The target is flavodoxin from Candidatus Methanomethylicaceae.

Target sequence: MMDMKPLVVYYSRTGNTRMVAEKIASLLGCELAEIVDLKNRKGLFGFLGAGYSSYTRKLTQIKAPDQDPSAYDLIVVGTPIWAGNITPAVRTYLTKIVPEVAQEKKYALFYTSYSSEQPKAVKDFCTLIKGDPVAKLSVLHKDVKSGKFDPQVQAFVEALRSSEKEKSS

Starting minibinder sequence: MTKEEIIKKIMEVVKELDEDSGLPKAIVRKLKKAERKGTLRKELEEFSKDELEEIYEVLKIFLEASKQ

All structures and outcomes here are computed predictions, untested by experiment.

The first candidate is L59F, and after this mutation the predicted affinity is higher than that of the starting design. Leu59, in the binder's fourth helix, rests against target Leu48. Phenylalanine keeps that contact and also reaches target Phe45, so the larger side chain probably covers more of this hydrophobic surface. The candidate becomes the current lead.

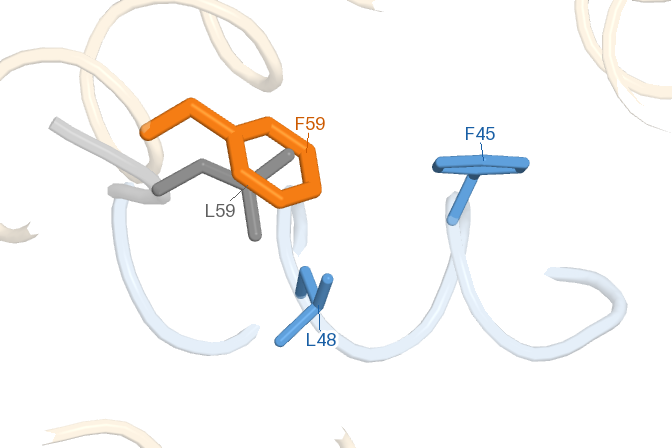
L59F, with the old side chain in gray, the new one in orange, and target Phe45 and Leu48 in blue. Only one of the repeated predictions is pictured each time, with dashes for its possible hydrogen bonds; a bond that most other predictions lack is treated as absent in the text.

Carrying I27Y+L31A, the binder is predicted to bind less well than the current lead, and both mutations are dropped. In the binder's second helix, Tyr27 keeps the isoleucine's contact with target Leu44, adds a hydrogen bond to its backbone and reaches target Leu48. Binder Leu31, however, lies against target Leu44 and Phe45, whereas alanine only grazes the former. Elsewhere, binder Val14 and Lys30 gain contacts, while binder Glu54 loses its salt bridge to target Arg41. The lost leucine packing may outweigh the gains, but neither mutation is tested alone.

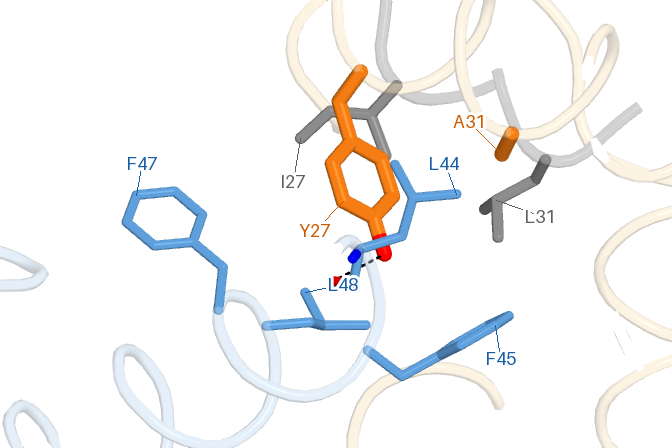
I27Y+L31A beside target Leu44, Phe45, Phe47 and Leu48.

The L40I+F59L change helps predicted binding and gives a new lead. In the binder's third helix, Ile40 meets target Phe45 just as leucine does, while binder position 59 returns to leucine, keeping target Leu48 and giving up Phe45. This candidate differs from the start only by L40I, which suggests that the β-branched side chain fits better, although the contacts do not show why.

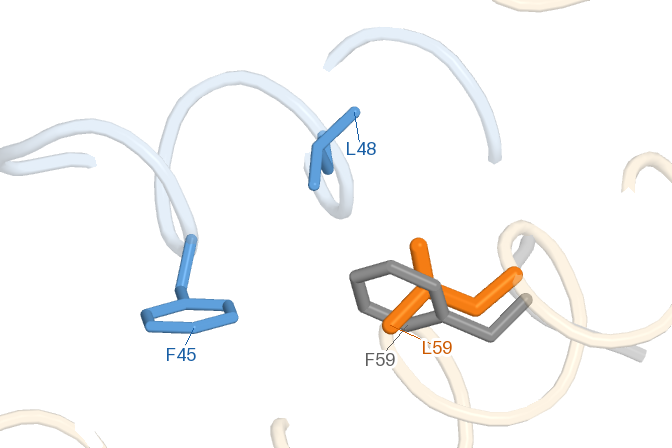
F59L beside target Phe45 and Leu48.

One would expect the E51W candidate to bind far more weakly than the current lead. Glu51, in the binder's fourth helix, lies against target Lys39 and Asn40 and forms a hydrogen bond to the backbone of the latter. With tryptophan, the binder cannot be placed reliably on the target. A bulky ring is probably a poor substitute for a carboxylate against this polar loop, and the glutamate stays.

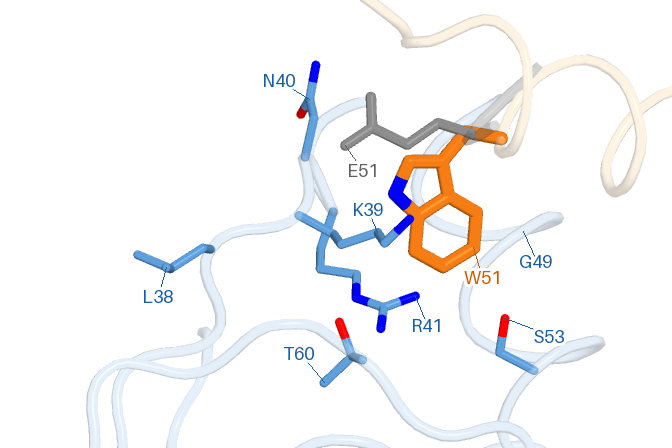
E51W with nearby target residues, including Lys39, Asn40 and Arg41.

With S48D, the binder is expected to bind about as before. Position 48 lies in a binder loop, where neither serine nor aspartate makes a lasting contact with the target. The added charge apparently has little to act on, and the mutation is not kept.

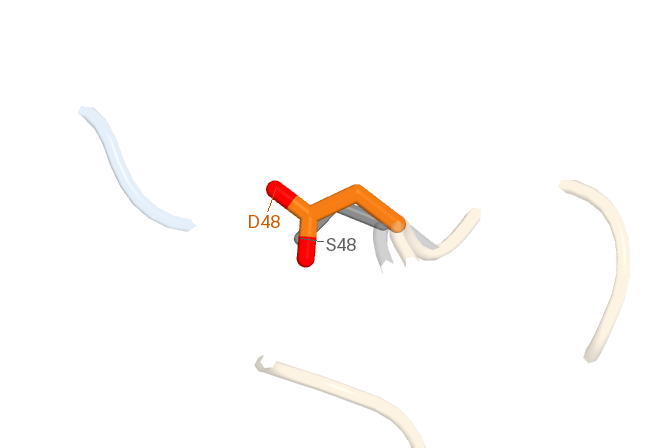
S48D, with no target residue close enough to be drawn.

Following E46D+E57Q, computed binding is essentially unaltered, so the current lead stands. Binder residue 46, in the third helix, hydrogen bonds to target Asn40 through its own backbone, which a shorter side chain leaves intact. In the fourth helix, binder residue 57 leans on target Tyr52 as either glutamate or glutamine, suggesting that this contact needs no charge.

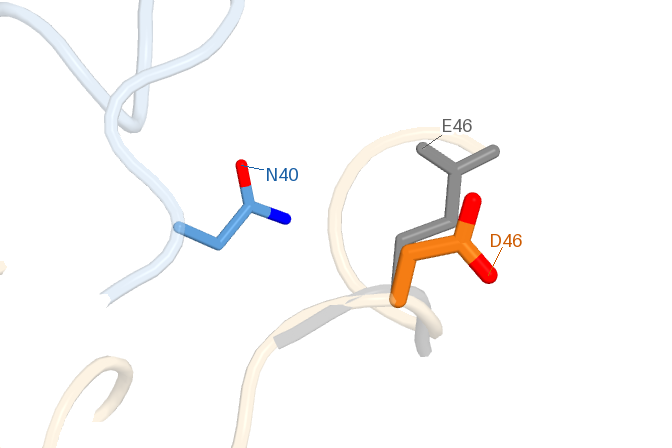
E46D beside target Asn40.

After I61K, the predicted affinity is about the same. Ile61, in the binder's fourth helix, touches target Tyr52, whereas lysine finds no steady partner. That contact thus seems to contribute little, perhaps because other binder residues also cover the ring. The current lead keeps isoleucine.

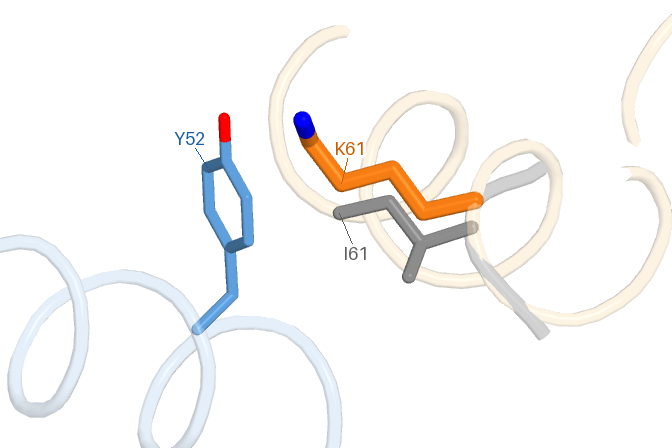
I61K beside target Tyr52.

Carrying L44K, the binder is severely impaired in modelled binding. Its Leu44, in the third helix, sits against target Phe45, and lysine makes no stable contact in its place. The interface rearranges: binder Leu31 and Ile40 also leave that ring, binder Ile10 and Leu52 meet it instead, and binder Glu54 loses its salt bridge to target Arg41. The likely cause is the cost of placing a charge in the hydrophobic pocket that receives the phenylalanine. The mutation is discarded.

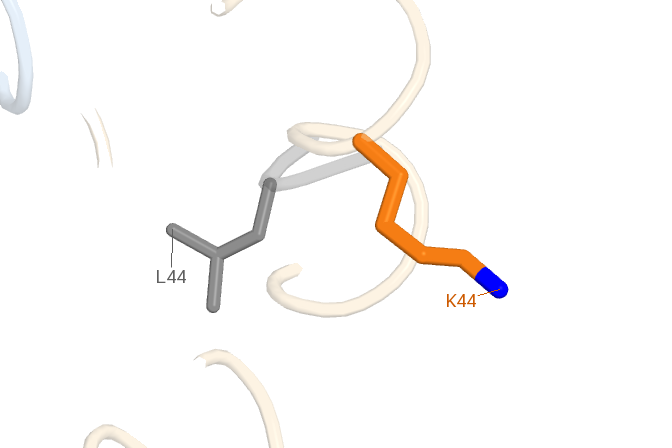
L44K, with the old binder laid onto the new pose and no target residue near enough to be drawn.

The E57M change is roughly neutral for predicted binding and is not adopted. Methionine at binder position 57 lies against target Tyr52, as glutamate and glutamine do. Since charged, polar and nonpolar side chains fare alike, the contact probably relies on the aliphatic stem they share.

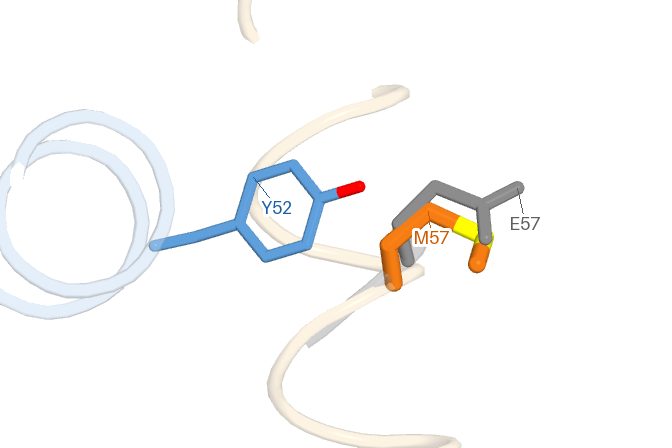
E57M beside target Tyr52.

One would expect the E51R candidate to hold the target much more weakly than the current lead does. The contacts of binder Glu51 with target Lys39 and Asn40 give way to a complex with no dependable arrangement. Arginine cannot accept a hydrogen bond as a carboxylate can, and it brings positive charge toward an already basic target loop. Together with the tryptophan result, this points to a need for something glutamate supplies, and it is retained.

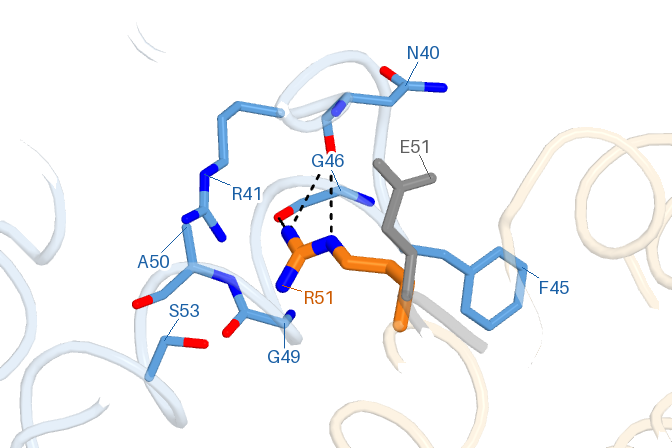
E51R with nearby target residues, including Asn40, Arg41 and Phe45.

With F47H+A65L, the binder is predicted to bind more avidly, and both mutations enter the current lead. In the loop after the binder's third helix, Phe47 touches target Asn40, Phe45 and Gly46, and histidine keeps the first two. Binder position 65, in the fourth helix, has no lasting target contact as either alanine or leucine. Meanwhile, binder Ile27 and Phe62 both gain contact with target Leu48. A smaller, more polar ring may suit the border between polar and hydrophobic surface, or the leucine may adjust the binder's own packing, but the two effects cannot be separated.

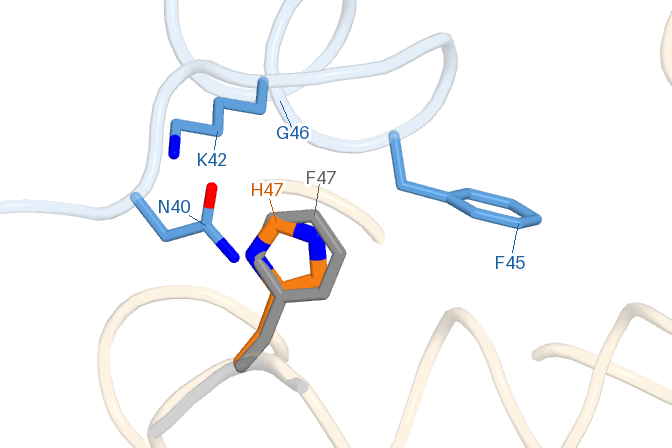
F47H beside target Asn40, Lys42, Phe45 and Gly46.

Following I40Y+E54W, computed binding is greatly reduced, and the pair is rejected. In the current lead, binder Ile40 adjoins target Phe45. Binder Glu54, in the fourth helix, forms salt bridges with target Lys39 and Arg41, lies against target Tyr52 and hydrogen bonds to target Ser53. The candidate has no trustworthy bound structure. Tyrosine may crowd the pocket, and tryptophan cannot form the salt bridges, so either mutation or both could be responsible.

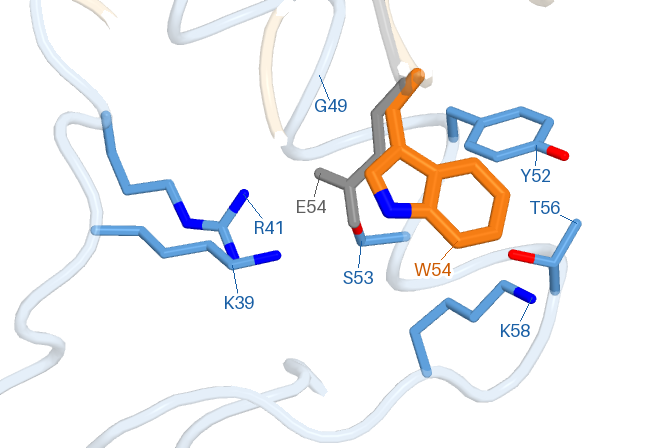
E54W, laid onto the earlier design's pose, with target residues including Lys39, Arg41, Tyr52 and Ser53.

After L59E, the predicted affinity is lower. Binder Leu59 only brushes target Phe45 and Leu48 in the current lead, and glutamate does the same, so the contacts alone do not explain the loss. A carboxylate may be costly to shield from water beside these hydrophobic residues, a penalty that neither leucine nor phenylalanine would pay. Leucine stays.

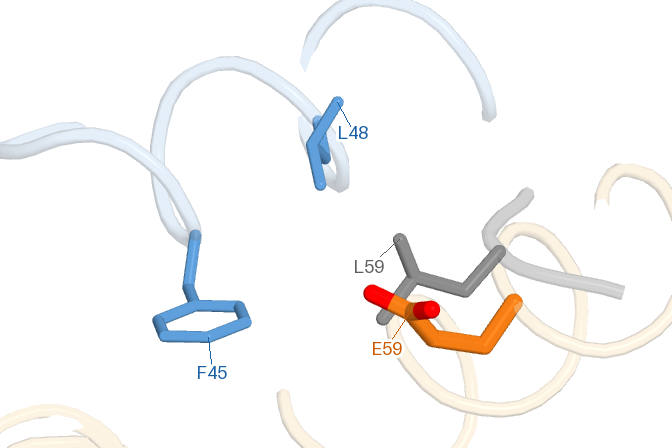
L59E beside target Phe45 and Leu48.

Carrying I40K+E51I, the binder falls far below the current lead in predicted binding, and its position on the target becomes uncertain. Lysine introduces a charge where binder Ile40 meets target Phe45, while isoleucine cannot make the hydrogen bond from binder Glu51 to the backbone of target Asn40. The earlier replacements of Glu51 suggest that its loss could suffice, leaving the lysine's share unknown. Neither mutation is kept.

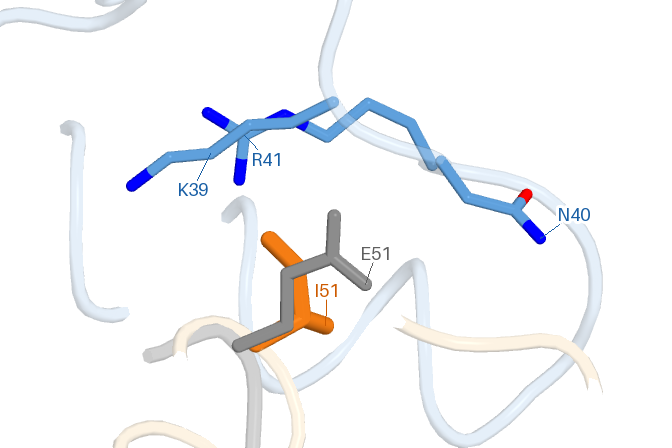
E51I beside target Lys39, Asn40 and Arg41.

The E46R+E57D change hurts modelled binding and is set aside. The local contacts survive: binder Arg46 retains the backbone hydrogen bond to target Asn40, and binder Asp57 still touches target Tyr52. Farther away, binder Ile27 and Phe62 both lose target Leu48. Arginine may be unwelcome near the basic target loop, or the shorter aspartate may seat the helix differently, but the contacts do not identify the cause.

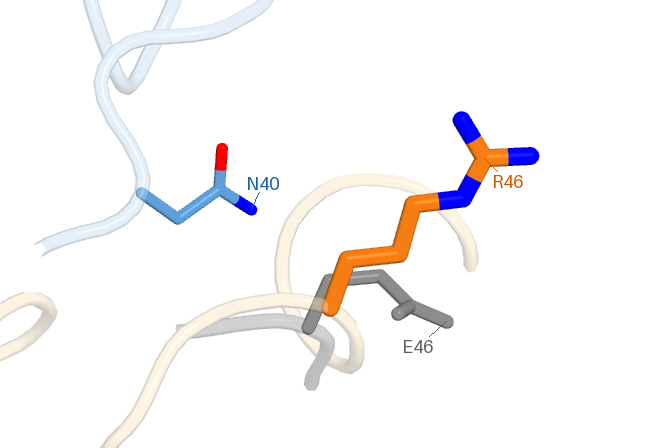
E46R beside target Asn40.

One would expect the L44Y+E57Q candidate to bind much less tightly than the current lead. No reliable complex emerges to show what becomes of the contacts of binder Leu44 with target Phe45 and of binder Glu57 with target Tyr52. Because E57Q is tolerated in an earlier pair, L44Y is the likelier cause. Tyrosine may be too bulky and polar for a pocket that also disfavors lysine. The current lead is unchanged.

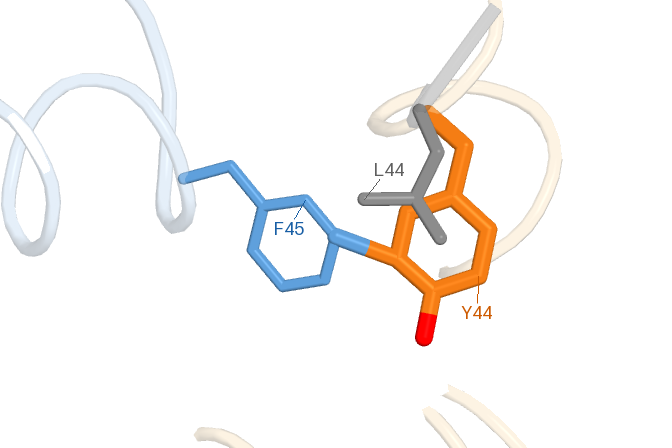
L44Y beside target Phe45.

With E54D, the binder is expected to bind more avidly, and this candidate becomes the current lead. Binder Asp54 preserves the glutamate's contact with target Tyr52 and its hydrogen bond to target Ser53, but exchanges the salt bridges to target Lys39 and Arg41 for one to target Lys58. The shorter acid may suit that partner's geometry, and it has less flexibility to lose on binding.

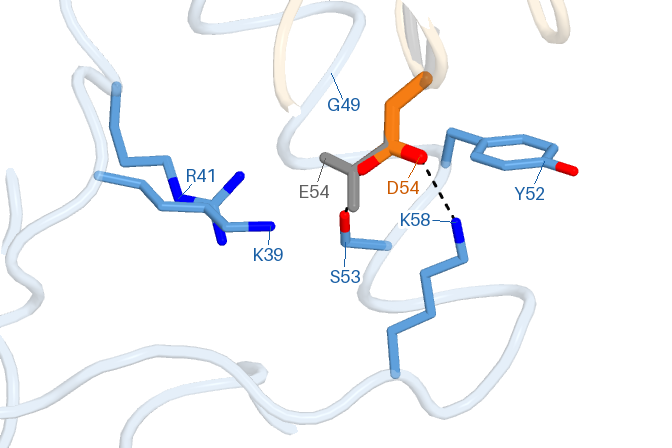
E54D with target residues including Lys39, Arg41, Tyr52, Ser53 and Lys58.

Following E46T, predicted binding is about the same, and the mutation is not carried forward. Binder Thr46 keeps the backbone hydrogen bond to target Asn40 and adds another through its side chain. Such a bond may merely replace one made with water, leaving little net gain.

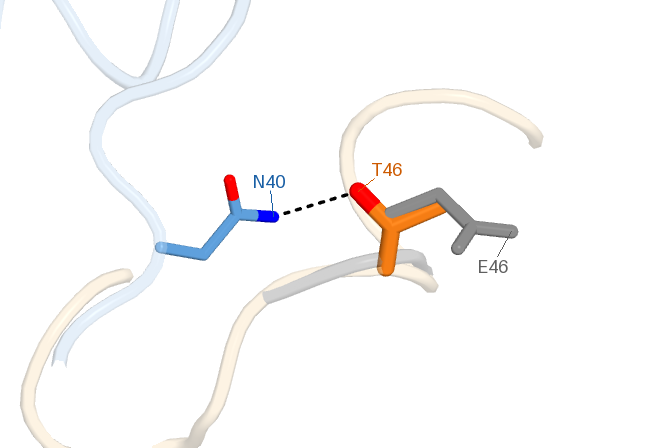
E46T beside target Asn40.

The best design overall carries L40I+F47H+E54D+A65L. It has a confidently modelled interface and is predicted to bind far better than the starting design.

Final sequence: MTKEEIIKKIMEVVKELDEDSGLPKAIVRKLKKAERKGTIRKELEEHSKDELEDIYEVLKIFLELSKQ

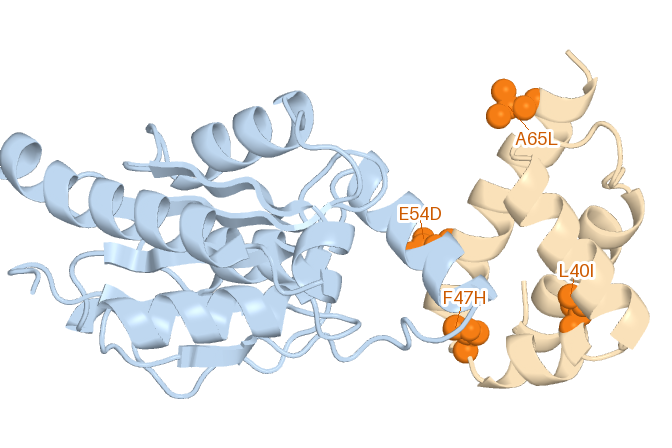
The whole final complex, with the target in pale blue, the binder in pale orange and the side chains that differ from the start as orange spheres.

The predictions favor a binder that surrounds target Phe45 and Leu48 with hydrophobic side chains of suitable size. Binder Leu31, Ile40, Leu44 and Ile55 gather around the phenylalanine, while binder Ile27, Leu31, Val58, Leu59 and Phe62 cover the leucine. Binder position 44 does best as leucine, position 40 appears to prefer isoleucine, and position 59 should stay nonpolar. Binder His47 and Leu65 are favored as a pair, with their separate contributions unknown.

Beside this patch, the predictions favor acidic side chains facing the target's basic loops: binder Glu51, which bonds to the backbone of target Asn40, and binder Asp54, which engages target Ser53 and Lys58. Binder positions 46, 48, 57 and 61 are more forgiving, although E46R+E57D is disfavored. The changes to avoid are replacing binder Glu51, placing charge against the hydrophobic patch and, on the less certain evidence of paired mutations, trimming binder Leu31 or putting large aromatic rings at binder positions 40, 44 and 54.